Mutating a minibinder against a bacterial Ig-like domain

The target was the bacterial Ig-like domain-containing protein of Microlunatus endophyticus.

Target sequence: MSARLVLDRHTARPGDEVAHMIINDADRPLEFGLGYGLEQHTADGWVEIPVLDVFAAVGLGVDPGMTSRAMTMTVPGDLEPGRYRISKQIWVDQADDRPFRDREECICAEFTVEA

Starting binder sequence: GLSEDEFLDIVIKGQHKFLKEVLKIFGKSNLKELKKNIKIEIEVDPETGEKYVVFYMKVSKKQLEKVKELKEKLKDIPNHKIKVIQ

A model of the two together, with the target as the first chain:
């Protein structure tokens, strides 16, 4: 799968805005919504950071070779410095009558939070 | 009217500012409750055919002043409405 989640920055401070986009390097259309997740890297692995994840139910797409529109997250104001990632659920359009397995995929992009 | 892309930009930007202001005005200490009490929908005005983003909020009587503050903060966002529900 050649879909990539990219951010407009690698480093942010609490309260900053971070934009994310999906680059579709695959040969099939991708579908996604406005939602996203936020996780912190800890000694126990990636741990979900609660965010106000209420979004309009909007279906978006990105065709092969294209980059999606930007979608923005505000970095929560109380985050500790450290490693974080934005996660995004996507769905891959199927080409033919092949068996449908998991069309659902999760792509991620890391950034660092500084004081 | 607005093109589909123009309206999507309004939805994305309006939703972002709405959620940001909600966290400022209502606080982060009750995030789980805020999630349950907020719903964001896209609706069409039956008289004009225009699309709007509607922010539905379930709030207590004590929180009505906070909703008024929120409406003032968001007054410049096009094609949106805030509706209080029971």
């Amino acid at each position: 799968m050649s879909a990539r989640l990219v951010l407009d920055r690698h480093t942010a401070r609490p309260g900053d805005e971070v934009a994310h986009m999906i680059i579709n390097d695959a040969d099939r259309p991708l579908e996604f919504g406005l939602g996203y997740g936020l996780e912190q890297h800890t000694a126990d692995g990636w741990v979900e950071i609660p965010v106000l994840d209420v979004f309009a139910a909007v279906g978006l797409g990105v065709d092969p070779g294209m980059t999606s529109r930007a979608m923005t997250m505000t970095v929560p104001g109380d985050l500790e410095p450290g490693r974080y990632r934005i996660s995004k659920q996507i769905w891959v359009d199927q080409a033919d009558d092949r068996p449908f397995r998991d069309r659902e995929e999760c792509i991620c992009a890391e950034f660092t939070v500084e004081a | 009217g607005l093109s589909e892309d123009e309206f999507l930009d309004i939805v994305i930007k309006g939703q972002h500012k709405f959620l940001k202001e909600v966290l400022k005005i209502f606080g982060k200490s009750n995030l789980k409750e805020l999630k349950k009490n907020i719903k964001i929908e896209i609706e069409v005005d039956p008289e004009t055919g225009e699309k709007y983003v509607v922010f539905y909020m379930k709030v207590s009587k004590k929180q009505l002043e906070k909703v008024k503050e929120l409406k003032e903060k968001l007054k410049d966002i096009p094609n949106h409405k805030i509706k209080v529900i029971q």

All structures and effects on binding were predicted by computer, and none was measured.

The first round made the mutations Val11→Pro/Ile12→Phe in the binder's first helix, where Val11 had grazed target Leu34, Ala56 and Val58, and Ile12 had rested on target Leu34 and Arg69. The predicted outcome was a steep decline in binding, so the starting design remained the template, the best design so far. No reliable bound structure emerged. Proline lacks the amide hydrogen that a helix needs and may have distorted this one, although its effect was not isolated.

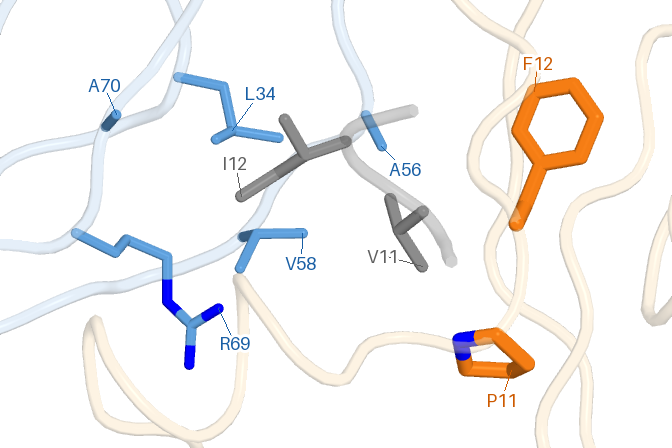
Val11→Pro/Ile12→Phe is laid onto the earlier pose near target Leu34, Ala56, Val58 and Arg69, with old side chains gray, new ones orange and target residues blue. In every panel, a dashed line is a polar contact in that particular model; the text goes by what most predictions agree on, which may be fewer bonds.

The next round combined Ile12→Phe/Leu19→Val, the second replacing a leucine that lay against target Leu52 and Phe55. Carrying both, the binder was predicted to bind less well than the template, and they were dropped. Phe12 additionally reached target Leu60 and Met71, but Val19 lost Phe55, and binder Asp5 and Leu8 lost their hold on target Arg69. Valine may have been too short, or the bulky ring may have displaced the helix.

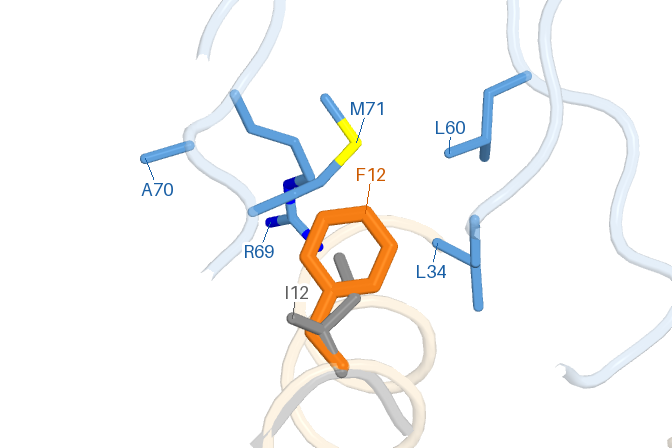
Ile12→Phe is shown among target Leu34, Leu60, Arg69 and Met71.

Asp5→Ala/Lys20→Gln replaced two residues of the first helix that formed salt bridges with target Arg69 and Glu17, respectively. Binding was expected to be on par with that of the template, which was retained. Ala5 scarcely reached Arg69, while Gln20 hydrogen-bonded to target Thr74. Either the new bond compensated or the bridges contributed little, as is common where water competes for the charges.

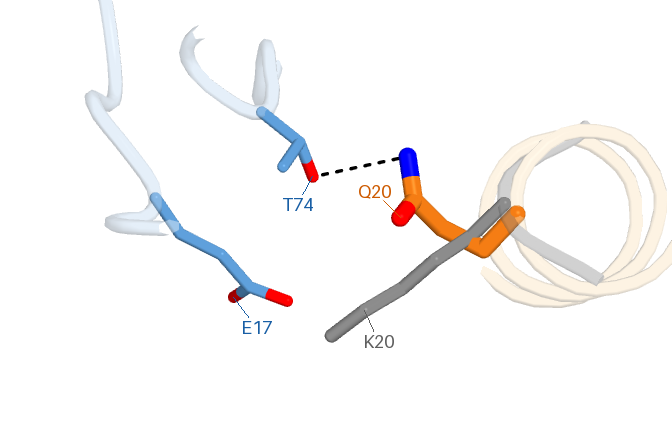
Lys20→Gln is shown beside target Glu17 and Thr74.

The binder then received Val11→Trp/Leu23→Ile. Val11 had sat just within reach of target Leu34, Ala56 and Val58, and Leu23, farther along the helix, had touched target Leu52. The computed result was a large loss of binding, and the pair was discarded. The variant could not be placed on the target with confidence, so no contacts explain the loss. Tryptophan may have been too large for the site, and the β-branched isoleucine suits a helix less well than leucine.

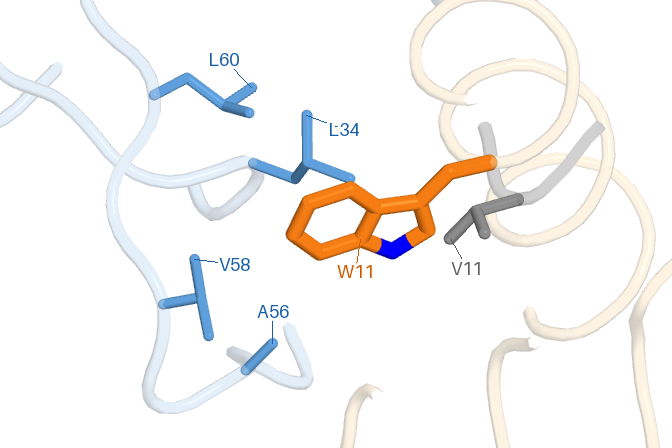
Val11→Trp is shown with target Leu34, Ala56, Val58 and Leu60.

Gly14→Ala/Leu19→Lys altered the same helix at a glycine with no lasting target contact and at the leucine lying on target Leu52 and Phe55. With these mutations the binder improved in predicted binding, and it became the template. Lys19 lay along target Leu52 and Val54 and hydrogen-bonded to the backbone of both, although binder Leu8 lost target Leu60 and binder His16 lost target Thr74. Lysine can cover nonpolar surface with its stem while its tip reaches exposed carbonyls, and alanine favors a helix more than glycine does. Either could account for the gain.

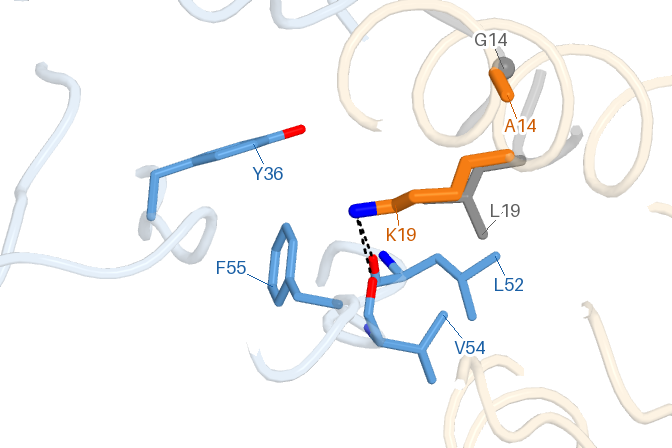
Gly14→Ala/Leu19→Lys is shown with target Tyr36, Leu52, Val54 and Phe55.

In the binder's second helix, Leu31→Phe replaced a side chain nestled against target Pro50, Val51 and Leu52. This variant was expected to bind more weakly than the template and was set aside. Phe31 kept Pro50 and Val51 but lost Leu52, and binder Lys19 no longer lay against target Val54. The flat, rigid ring probably fitted this loop less closely than leucine had.

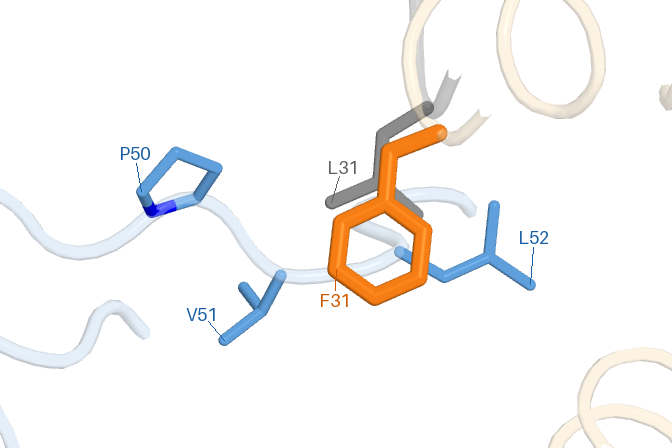
Leu31→Phe is shown against target Pro50, Val51 and Leu52.

Met57→Ile was introduced in the binder's second strand, where the methionine had no persistent contact with the target. The modelled outcome was essentially no change in binding, and the template stood. Isoleucine also stayed off the interface, and a renewed contact between binder His16 and target Thr74 brought no evident benefit.

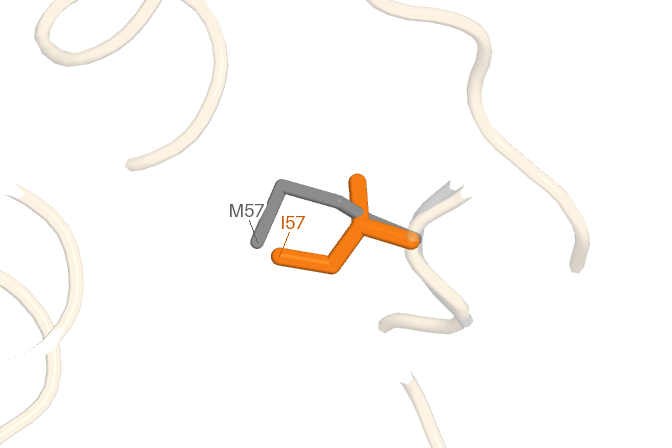
Met57→Ile is shown with no target residue near enough to draw.

Glu65→Lys reversed a charge in the binder's third helix, also away from the target. Carrying it, the binder was about unchanged in predicted binding, and the mutation was not kept. Lys65 found no partner, presumably lying too far out for its charge to matter.

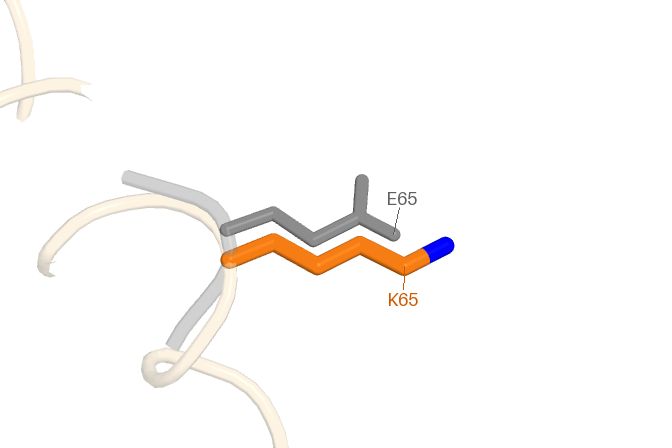
Glu65→Lys is shown with no target residue in range.

The following round tested Lys20→Glu/Val54→Thr. Binder Lys20 had paired with target Glu17, whereas the binder's own Val54, in its second strand, had no regular target contact. Expected binding was level with that of the template, which stayed in place. Glu20 put a like charge beside Glu17, but binder Leu8 regained target Leu60, and binder His16 traded a hydrogen bond to the backbone of target Thr72 for one to Thr74. These shifts may have offset the repulsion.

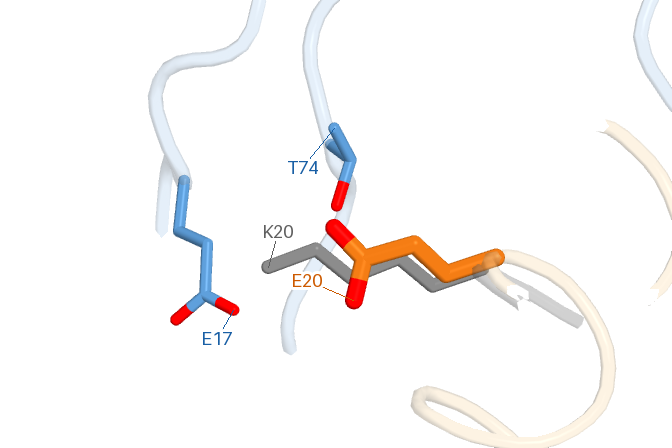
Lys20→Glu is shown near target Glu17 and Thr74.

Next came Ile12→Thr/Ile38→Trp. Binder Ile12 had leaned on target Leu34 and Arg69, and Ile38, in the binder's first strand, on target Val54. The prediction was a sharp fall in binding, and the pair was rejected. With no trustworthy model of the complex, the cause remained uncertain. Threonine may have covered too little nonpolar surface, or tryptophan may have crowded the target loop.

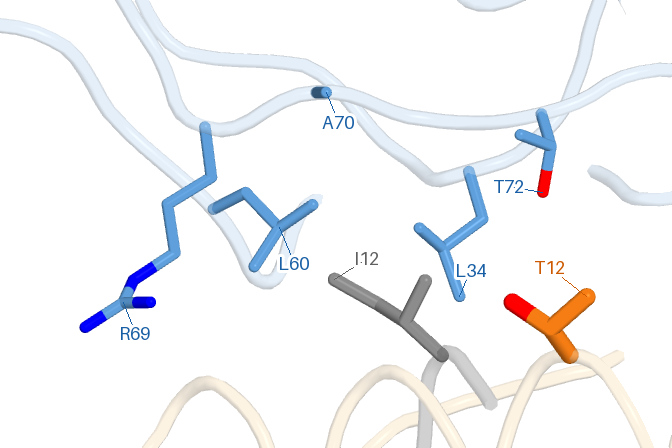
Ile12→Thr is shown with target Leu34, Leu60, Arg69 and Thr72.

Asp5→Asn neutralized a binder residue that held target Arg69 by both a salt bridge and a backbone hydrogen bond. So modified, the binder was predicted to bind much like the template, which was retained. Asn5 kept only the backbone bond, again suggesting that this charge was dispensable.

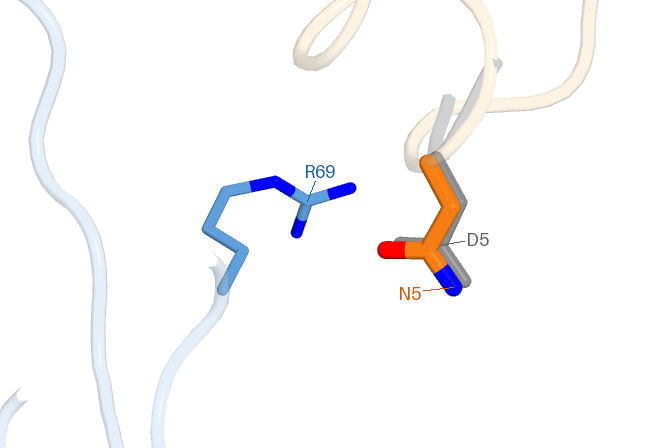
Asp5→Asn is shown beside target Arg69.

Asp9→His/Lys19→Glu replaced the binder's other salt bridge partner for target Arg69, along with the lysine bonded to the backbone of target Leu52 and Val54. Binding was expected to be comparable to the template's, and neither mutation was adopted. His9 only brushed Arg69, and Glu19 gave up the lysine's contacts for a hydrogen bond to target Tyr36. Among other shifts, binder Gln15 bonded to the backbone of target Val54. Position 19 thus seemed to accept either charge when the side chain found a polar partner.

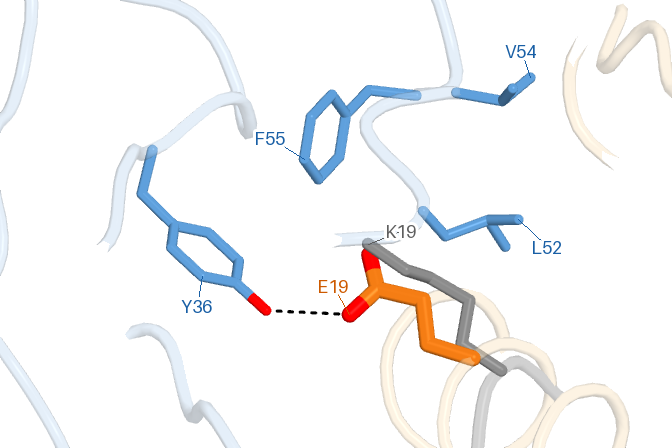
Lys19→Glu is shown with target Tyr36, Leu52, Val54 and Phe55.

Lys35→Arg was made in the binder's second helix, where lysine had lain against target Asp53 and Val54 and formed a salt bridge with the aspartate. The computed outcome was no appreciable change in binding, so the template kept lysine. Arg35 touched both residues without forming the bridge, hinting that surface contact mattered more here than charge pairing.

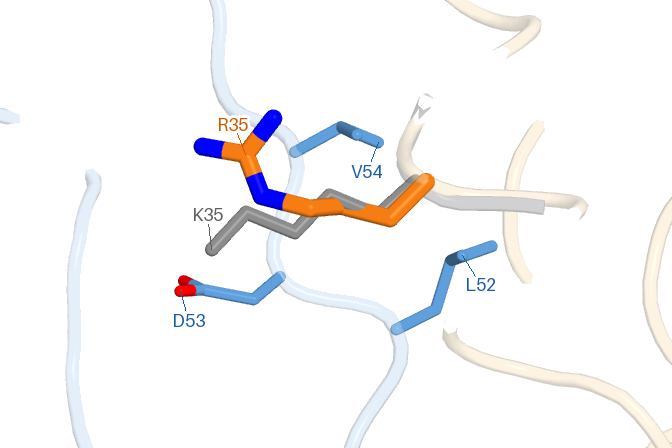
Lys35→Arg is shown beside target Leu52, Asp53 and Val54.

Ile12→Met changed the binder residue resting on target Leu34 and Arg69. With methionine, the binder roughly matched the template in predicted binding and did not replace it. Met12 kept both contacts and added target Met71, and binder Leu8 regained target Leu60, but binder His16 lost its bond to the backbone of target Thr72. A flexible nonpolar chain apparently fitted here without net advantage.

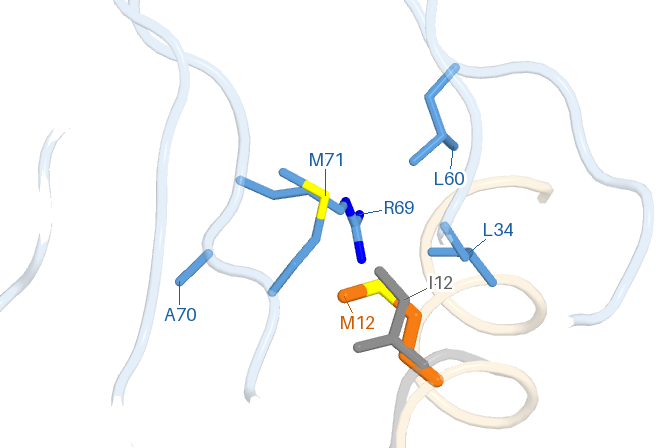
Ile12→Met is shown among target Leu34, Leu60, Arg69 and Met71.

Asp9→Gln/Ile42→Met replaced an aspartate paired with target Arg69 and a first-strand isoleucine touching target Val58. The variant was expected to bind more weakly than the template and was dropped. Gln9 hardly reached Arg69, Met42 still touched Val58, and binder Leu8 and His16 shifted as in the previous round. Since the Asp9 bridge had earlier been lost without net cost, a poorer fit of methionine was plausible, but neither mutation was tested alone.

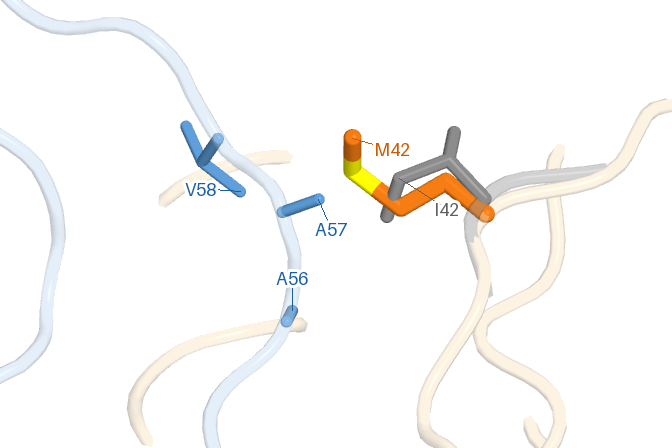
Ile42→Met is shown with target Ala56, Ala57 and Val58.

His16→Asn was then introduced in the binder's first helix. The histidine had hydrogen-bonded to target Glu17 and the backbone of Thr72 while resting on Thr72 and Met73. The predicted outcome was an improvement in binding, and this variant became the template. Asn16 kept both hydrogen bonds and added one to the Thr72 side chain. Binder Leu8 and Ile12 gained target Leu60 and Met71, respectively, although Ile12 left target Arg69 and binder Lys20 lost its bridge to Glu17. The compact amide probably matched the polar groups of these target strands better and let the helix settle.

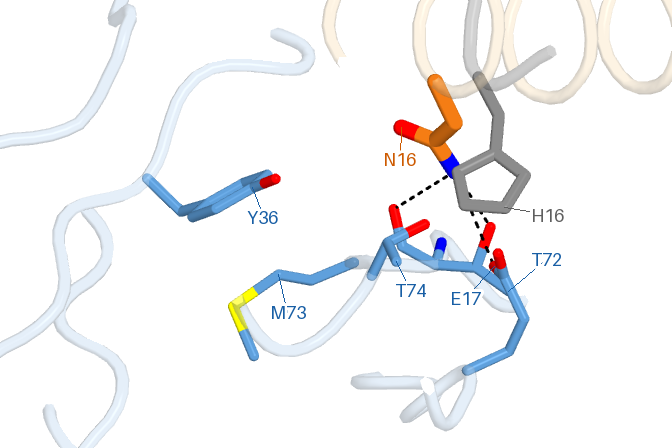
His16→Asn is shown with target Glu17, Thr72, Met73 and Thr74.

Asp5→Gln/Lys35→Glu altered the binder's salt bridge partners for target Arg69 and Asp53. Binding was expected to be on par with that of the template, which was kept. Gln5 hydrogen-bonded to Arg69. Glu35 lay against target Leu52, Asp53 and Val54 and bonded to the Asp53 backbone, which may have balanced the nearby like charge and the packing lost by binder Lys19 and Leu23.

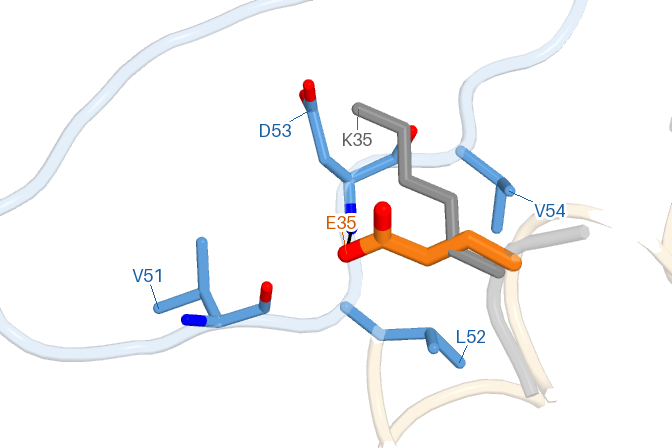
Lys35→Glu is shown beside target Leu52, Asp53 and Val54.

The best design overall carried Gly14→Ala/His16→Asn/Leu19→Lys. Its interface was modelled with confidence, and it was predicted to bind far better than the starting design.

Final binder sequence: GLSEDEFLDIVIKAQNKFKKEVLKIFGKSNLKELKKNIKIEIEVDPETGEKYVVFYMKVSKKQLEKVKELKEKLKDIPNHKIKVIQ

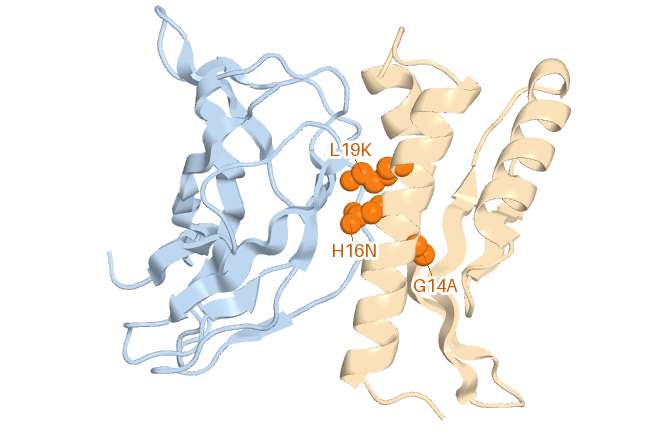
The final complex is shown with the target pale blue, the binder pale orange and the side chains from Gly14→Ala/His16→Asn/Leu19→Lys as orange spheres.

The predictions favored a binder that covered the target loop from Pro50 to Val58 with aliphatic side chains, supplied here by Val22, Leu23, Leu31, Ile38, Ile40 and Ile42. Binder Leu8 and Ile12 covered a second patch around target Leu34, Leu60 and Met71, with methionine tolerated at position 12. Hydrogen bonds completed the interface, from binder Gln15 to the backbone of target Ala56, from a small amide at 16 to target Glu17 and Thr72, and from a long polar side chain at 19 to the loop backbone or target Tyr36. The gain at 19 came together with alanine at 14.

Individual salt bridges from binder positions 5, 20 and 35 appeared to matter little, and the evidence at 9 was mixed. The predictions disfavored phenylalanine at 31. On the less certain evidence of paired mutations, they also argued against proline or tryptophan at 11, phenylalanine or threonine at 12, valine at 19, isoleucine at 23, tryptophan at 38 and methionine at 42.